# Side-chain replacements in a nanobody designed against HypA

The target was the hydrogenase maturation factor HypA from Mycolicibacterium parafortuitum.

Target sequence: MHEMAITLSVVDAVCEHAAGRRVHEVRLEVGALCAVVPDSMQFCFELATEGTAAAGARLDIDVRPGTGHCRTCGDDFVLADLILLCRCGSADIEVTAGRDILIRSMEVS

Starting nanobody, numbered sequentially along the chain: QVQLVESGGGLVQVGGSLRLSCVVSGSFFSLYTVGWYRQAPGKRREMVADIDIFGTTDYAGSVKGRFTISRDNAKKTSYLQMNNVKPEDTGVYYCRLGSSRDYWGQGTQVTVSS

In silico complex, binder last:
Amino acid sequence: MHEMAITLSVVDAVCEHAAGRRVHEVRLEVGALCAVVPDSMQFCFELATEGTAAAGARLDIDVRPGTGHCRTCGDDFVLADLILLCRCGSADIEVTAGRDILIRSMEVS
Amino acid sequence: QVQLVESGGGLVQVGGSLRLSCVVSGSFFSLYTVGWYRQAPGKRREMVADIDIFGTTDYAGSVKGRFTISRDNAKKTSYLQMNNVKPEDTGVYYCRLGSSRDYWGQGTQVTVSS
């Protein structure tokens, strides 16, 4: 499952950063081009955190839009949907943002 | 803090092969796109290849079919396999972490000799 693979990576990173402390909340920014369904990720997070320092932690997901640069006409634009197409008609697009996951903050004790 | 260290550069003959490595210290490697860029003297730094968090790759047209980017999340390392190198591949190669952040290595020199 796409969301489970992402979530396992997030939980691994969260637990590494927590360094033995208990995790109560994780706030994520998720790039829209990751194509994550937030409700599915919430479910995967609950499962993936069982038996870890992050068990029972709240997950807050903020989906951020992507950005692209057209290699044909040089235009920079927001990728409002998942279609990688410039207004000039070119599909030769460099994705400049929206393919990453950022852990914005964690609450630990 | 995040530190990126490139290695594997050097002298390579036209038509030869070279593998570059970028080792990343710090957390969250698996959550970032890794990119390789290059800069020839007097030219702008240009994208060569990147690999996103799912392993999906993208390449500049000038290297497509000759270069292969990969990542190993367990080792926090990205590789750039350079095959069939050409004189225009000469330059300093940099790895970059993230699509919107300025985490860069110090670079490794690749020189293609005839």

Every structure and outcome here was computed rather than measured, with effects on binding inferred from how the predicted complexes scored.

1. The replacement L31I scored below the baseline, which at this point was the starting design. L31, in the binder's CDR1, lay against target S9 and V10 on a helix and I101 and I103 on a strand, and its backbone hydrogen-bonded to that of I101. With isoleucine, the complex could not be modelled with confidence. The two side chains are equally large and similarly hydrophobic, but isoleucine branches closer to the backbone, so shape probably mattered here.

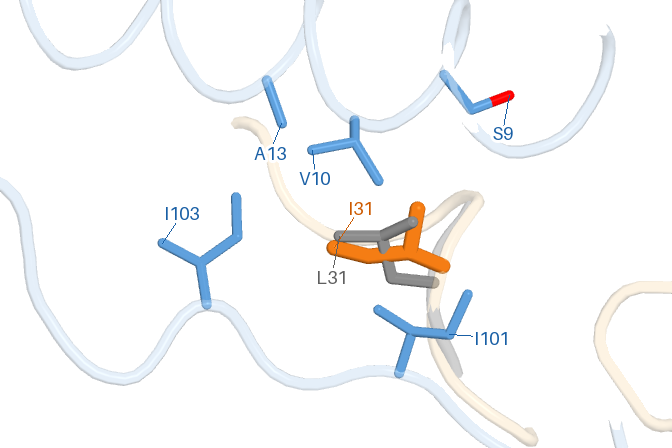
Close-up of L31I near target S9, V10, I101 and I103, with the old side chain in gray, the new one in orange and target residues in blue. In every panel, a dashed line is a polar contact in that particular model; a bond that most other predictions lack is treated as absent in the text.

2. With F54Y, the variant scored above the baseline and took its place. The CDR2 phenylalanine had touched target H2, I6 and C34. Tyrosine kept H2 and C34 and added a hydrogen bond to the C34 backbone, while the contact with I6 passed to the neighbouring binder residue I53. The likely benefit was that a hydroxyl could reach a polar backbone group without sacrificing the aromatic ring.

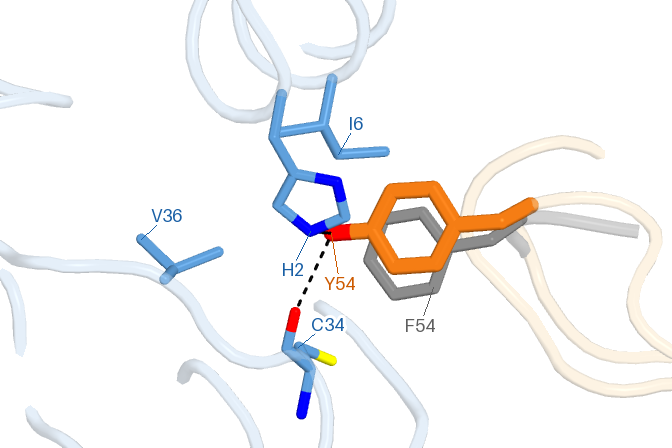
Close-up of F54Y with target H2, I6, C34 and V36.

3. G98K scored below the baseline. Binder G98, in CDR3, had only grazed target D100. The lysine formed a salt bridge with target E94 and a hydrogen bond to the V95 backbone, but binder T33 and S99 lost their backbone hydrogen bonds to D100, and binder I53 came away from target I101. The new bonds apparently did not repay these losses, which shows why a replacement must be judged across the whole interface.

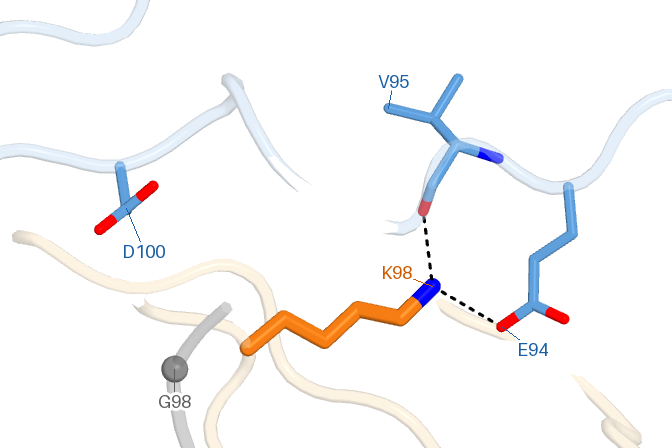
Close-up of G98K with target E94, V95 and D100.

4. L31F scored far below the baseline. The binder's leucine had fitted between the target's helix and strand, whereas phenylalanine gave no reliable docking from which to read contacts. A rigid ring may be too bulky for that space, and crowding could also disturb the backbone hydrogen bond to target I101.

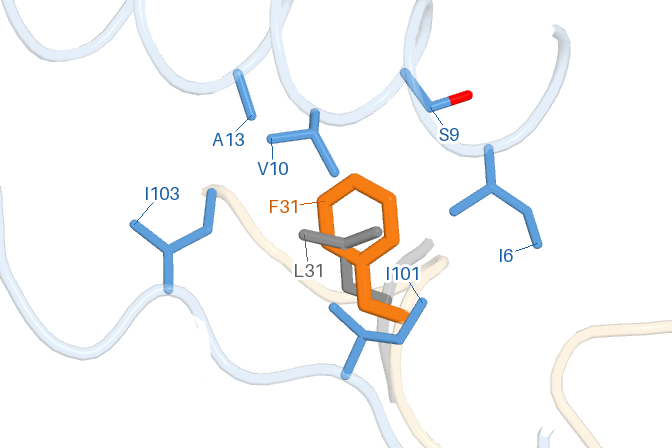
Close-up of L31F with target I6, S9, V10, I101 and I103.

5. The pair L31W+Y32V scored below the baseline. It removed both the binder's leucine and the adjacent CDR1 tyrosine, which had rested against target D100, and the prediction left the nanobody's placement uncertain. The large tryptophan is a natural suspect given the earlier results at position 31, but this variant could not separate its effect from that of the valine.

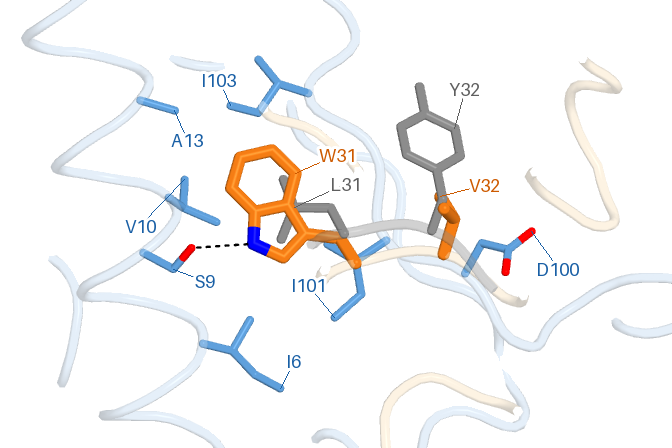
Close-up of L31W+Y32V with target S9, V10, D100, I101 and I103.

6. Making G98A gave a variant that scored below the baseline. Alanine added only a methyl group where the binder's glycine had brushed target D100, yet no dependable binding arrangement emerged. The contacts do not explain this. One possibility is that a side chain here costs CDR3 some backbone freedom, and a methyl group offers little in return.

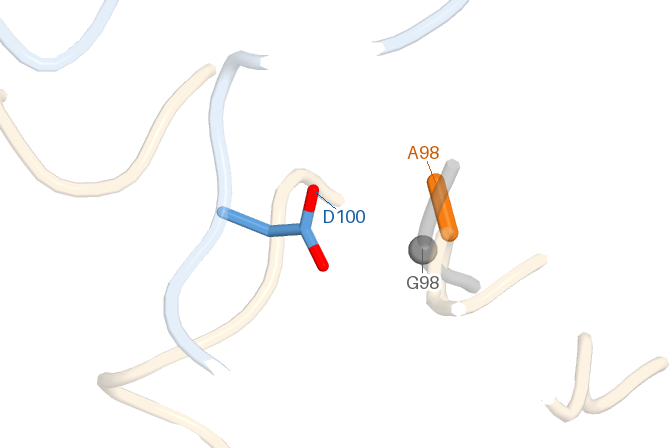
Close-up of G98A beside target D100.

7. L31Y scored far below the baseline. The leucine's fit against target S9, V10, I101 and I103 gave way to a complex too uncertain to interpret. Tyrosine brings the bulk of phenylalanine plus a hydroxyl that needs a polar partner, and both seem poorly suited to this largely hydrophobic site.

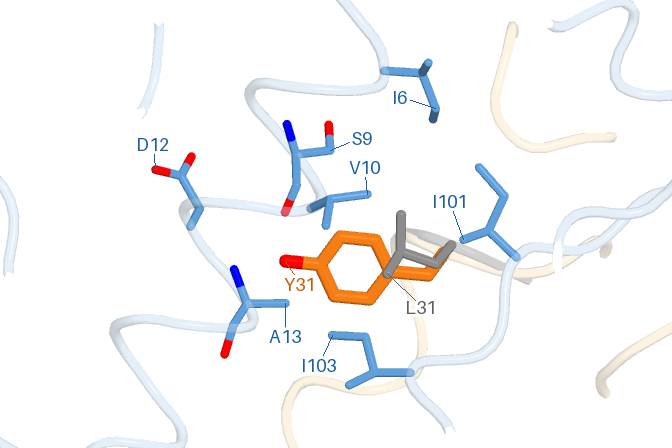
Close-up of L31Y, laid onto the earlier design's pose, with target S9, V10, D12, I101 and I103.

8. The variant carrying F28Y scored above the baseline and was carried forward, so the binder now held both Y28 and Y54. In CDR1, F28 had lain against target A13 and H17 on the helix and I103 on the strand. Tyrosine preserved the contacts with A13 and I103 and hydrogen-bonded to H17, and binder L31 gained a contact with target I6. As at position 54, the ring seems to have kept its hydrophobic role while the hydroxyl found a partner nearby.

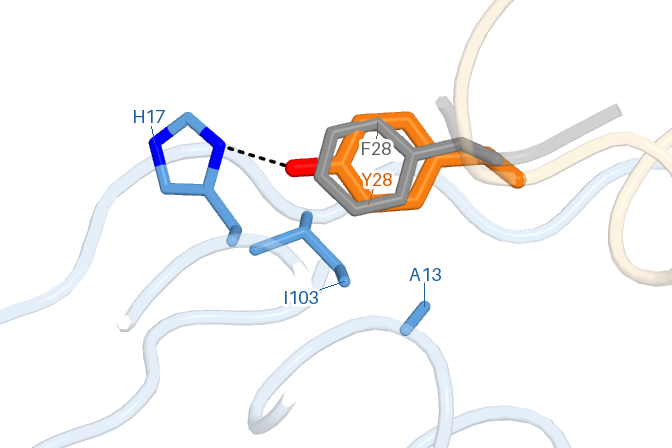
Close-up of F28Y with target A13, H17 and I103.

9. G98E scored about level with the baseline and was not kept. Where the binder's glycine had hardly met the target, glutamate lay along target T96, A97 and R99, forming a salt bridge with R99 and a hydrogen bond to its backbone. Binder R96 also gained a hydrogen bond to the target T96 backbone. However, binder Y32 lost its contact with target D100, and binder T33 lost its hydrogen bonds to that residue. The acid complemented the target's arginine, but the gains and losses appear to have cancelled.

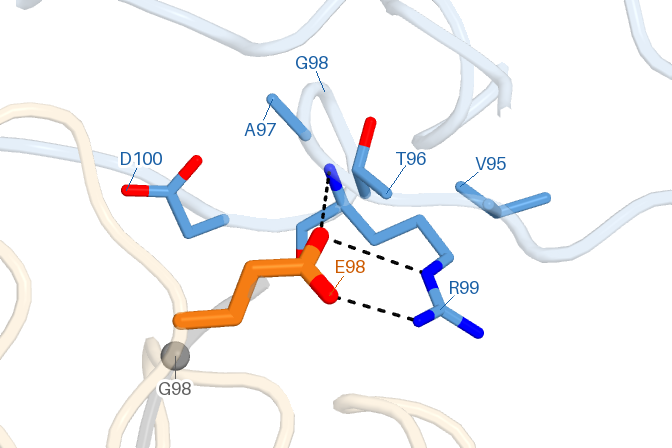
Close-up of G98E with target T96, A97, G98, R99 and D100.

10. Together, I53K+G98T scored far below the baseline. Binder I53, in CDR2, had nestled against target I6, C34 and I101, while binder G98 made only a glancing contact with D100. The variant had no trustworthy predicted position on the target. A charged lysine would be costly among those hydrophobic residues, and threonine might restrict CDR3, but either or both could have caused the drop.

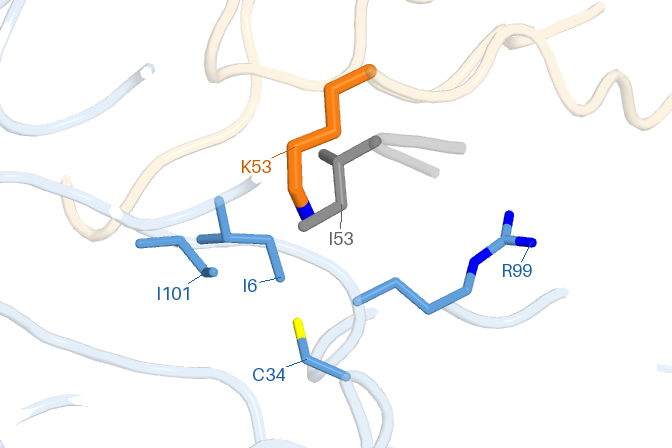
Close-up of I53K with target I6, C34, R99 and I101.

11. D50Y+R101V scored far below the baseline. Binder D50, in CDR2, had formed a salt bridge with target R99. Tyrosine still touched and hydrogen-bonded to that arginine but could not pair with its charge. In CDR3, binder R101 had made no consistent contact, and valine only skimmed target L102. Losing the salt bridge is a plausible cause, although neither replacement was tested alone.

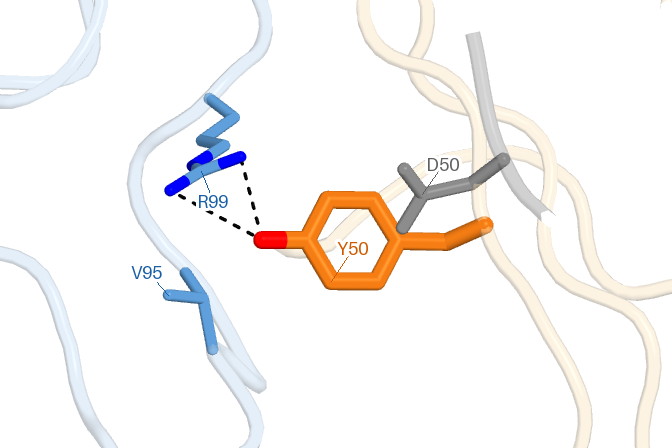
Close-up of D50Y with target V95 and R99.

12. With Y32R, the variant scored on a par with the baseline, which stayed unchanged. The binder's arginine leaned on target D100 as the tyrosine had done. Although the charges were opposite, no salt bridge appeared in the model. Placing a positive residue beside an acid does not guarantee that they pair, and the result suggests that the aromatic ring was dispensable here.

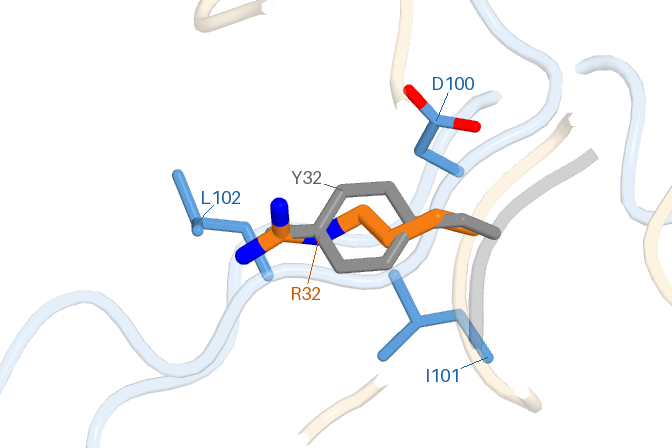
Close-up of Y32R with target D100, I101 and L102.

13. L31R scored far below the baseline. By now the binder's leucine sat among target I6, S9, V10 and I101, still hydrogen-bonded backbone to backbone with I101. With arginine, the prediction could not settle on a convincing complex. A long, charged side chain probably matched neither the shape nor the hydrophobic character of this site.

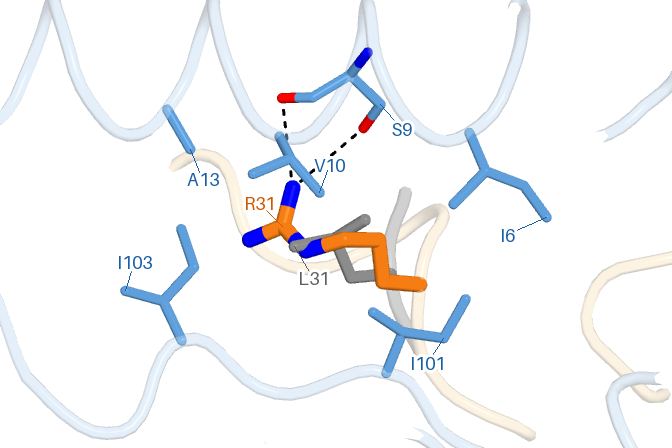
Close-up of L31R with target I6, S9, V10, I101 and I103.

14. The single replacement I53T scored far below the baseline. Threonine branches like isoleucine but is smaller and carries a hydroxyl. Once it replaced the binder residue that spanned target I6, C34 and I101, the docking became unreliable. This suggests that the patch needs a full hydrophobic side chain, a reading that also fits the earlier variant containing I53K.

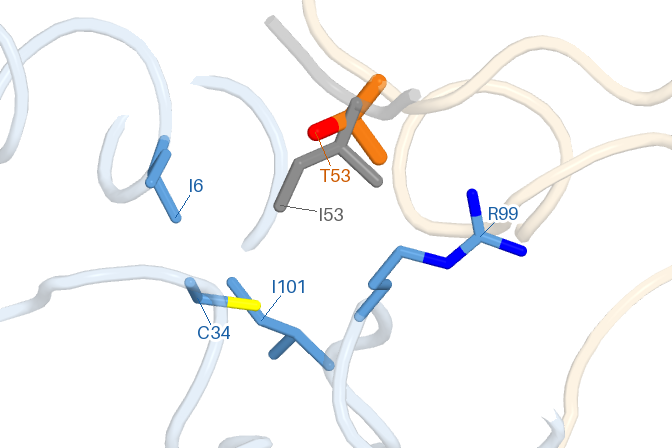
Close-up of I53T with target I6, C34, R99 and I101.

15. L31F, now made in the binder carrying Y28, scored far below the baseline. As before, exchanging the leucine for a ring left no credible model of the complex. The added contact between leucine and target I6 had evidently not signalled room for anything larger.

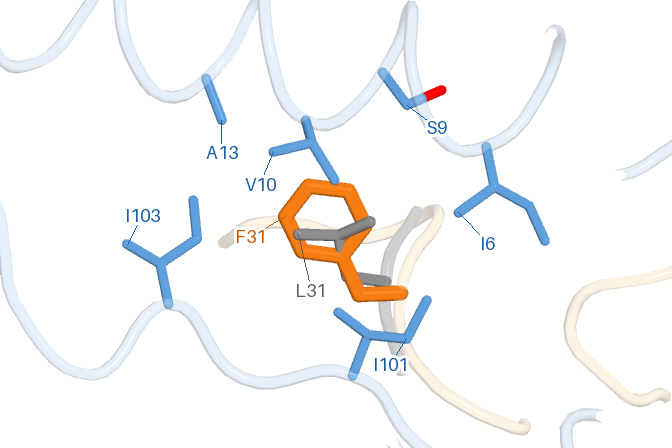
Close-up of L31F with target I6, S9, V10, A13 and I101.

16. The combination L31Y+R101K scored far below the baseline, and its binding arrangement remained unresolved. R101K kept the positive charge at a binder position without a lasting target contact, whereas L31Y removed the leucine set among target I6, S9, V10 and I101. L31Y alone had caused a similarly large drop on an earlier baseline, so it probably sufficed here. The lysine's own effect remained unknown.

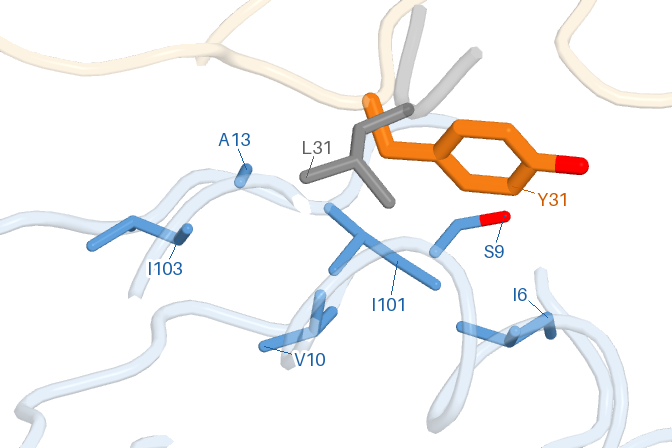
Close-up of L31Y with target I6, S9, V10, I101 and I103.

17. Y32Q+G98E scored above the baseline and became the new one. Binder Q32 only grazed target D100, where tyrosine had rested against it. Binder E98 lay along target T96, A97 and R99, made a salt bridge with R99, and hydrogen-bonded to the backbones of target G98 and R99. Binder R96 again reached the target T96 backbone. Binder T33 and S99 gave up hydrogen bonds to D100, and T33 now engaged target R99. Because G98E alone had been neutral on the same baseline, glutamine made the difference in this setting, perhaps by accommodating the shift from D100 toward R99. Y32Q was not tested alone, so the gain belongs to the pair.

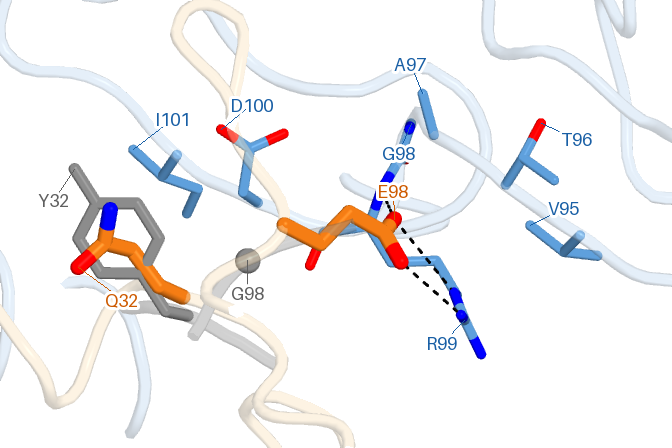
Close-up of Y32Q+G98E with target T96, A97, G98, R99 and D100.

18. S99G scored much the same as the baseline and was not adopted. Binder S99, in CDR3, was by now only in marginal contact with target D100, and glycine just brushed D100 and A97. With its hydrogen bonding to D100 already gone, the serine probably had little left to contribute.

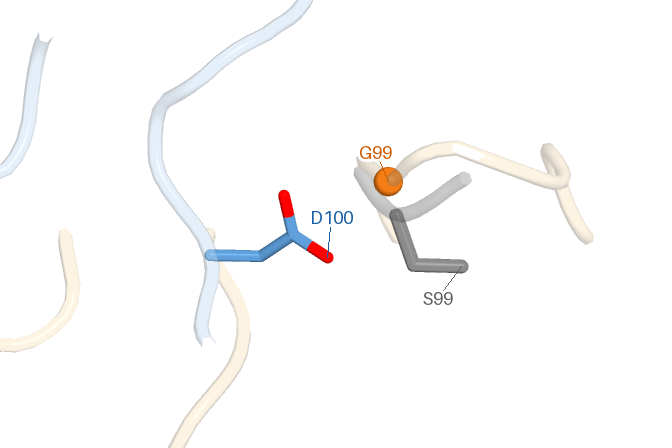
Close-up of S99G beside target D100.

The best design overall was variant 17, carrying F28Y+Y32Q+F54Y+G98E. It scored far above the starting design, although its interface was predicted with only moderate confidence.

Final sequence: QVQLVESGGGLVQVGGSLRLSCVVSGSYFSLQTVGWYRQAPGKRREMVADIDIYGTTDYAGSVKGRFTISRDNAKKTSYLQMNNVKPEDTGVYYCRLESSRDYWGQGTQVTVSS

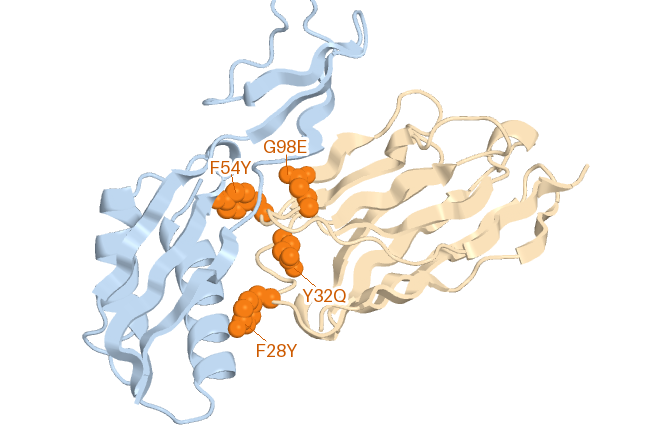
The whole final complex, with the target in pale blue, the binder in pale orange and the side chains that differ from the start as orange spheres.

For this target, the predictions favor a closely fitted hydrophobic centre. Binder L31 sat among target I6, S9, V10 and I101 and bonded to the I101 backbone, while binder I53 covered I6, C34 and I101. Both are best kept. Aromatic residues, arginine and even isoleucine scored below leucine at position 31, and the variants with a polar or charged residue at 53 scored far below the baseline.

On either side of that centre, the predictions favor tyrosines, whose rings maintain contact while their hydroxyls can hydrogen-bond: binder Y28 with target H17, and binder Y54 with the target C34 backbone.

At the target's G98 to D100 loop, they favor acidic partners for R99, supplied by binder D50 and E98, with backbone hydrogen bonds from binder T33, R96 and E98 to the loop and the adjoining strand. The glutamate helped only when accompanied by Q32, and lysine or alanine at binder position 98 scored below glycine. Binder position 99 tolerated the loss of its side chain. The replacements to avoid, on these predictions, are those that change the shape or polarity of the hydrophobic centre and, less certainly, those that remove the charge of D50 opposite target R99.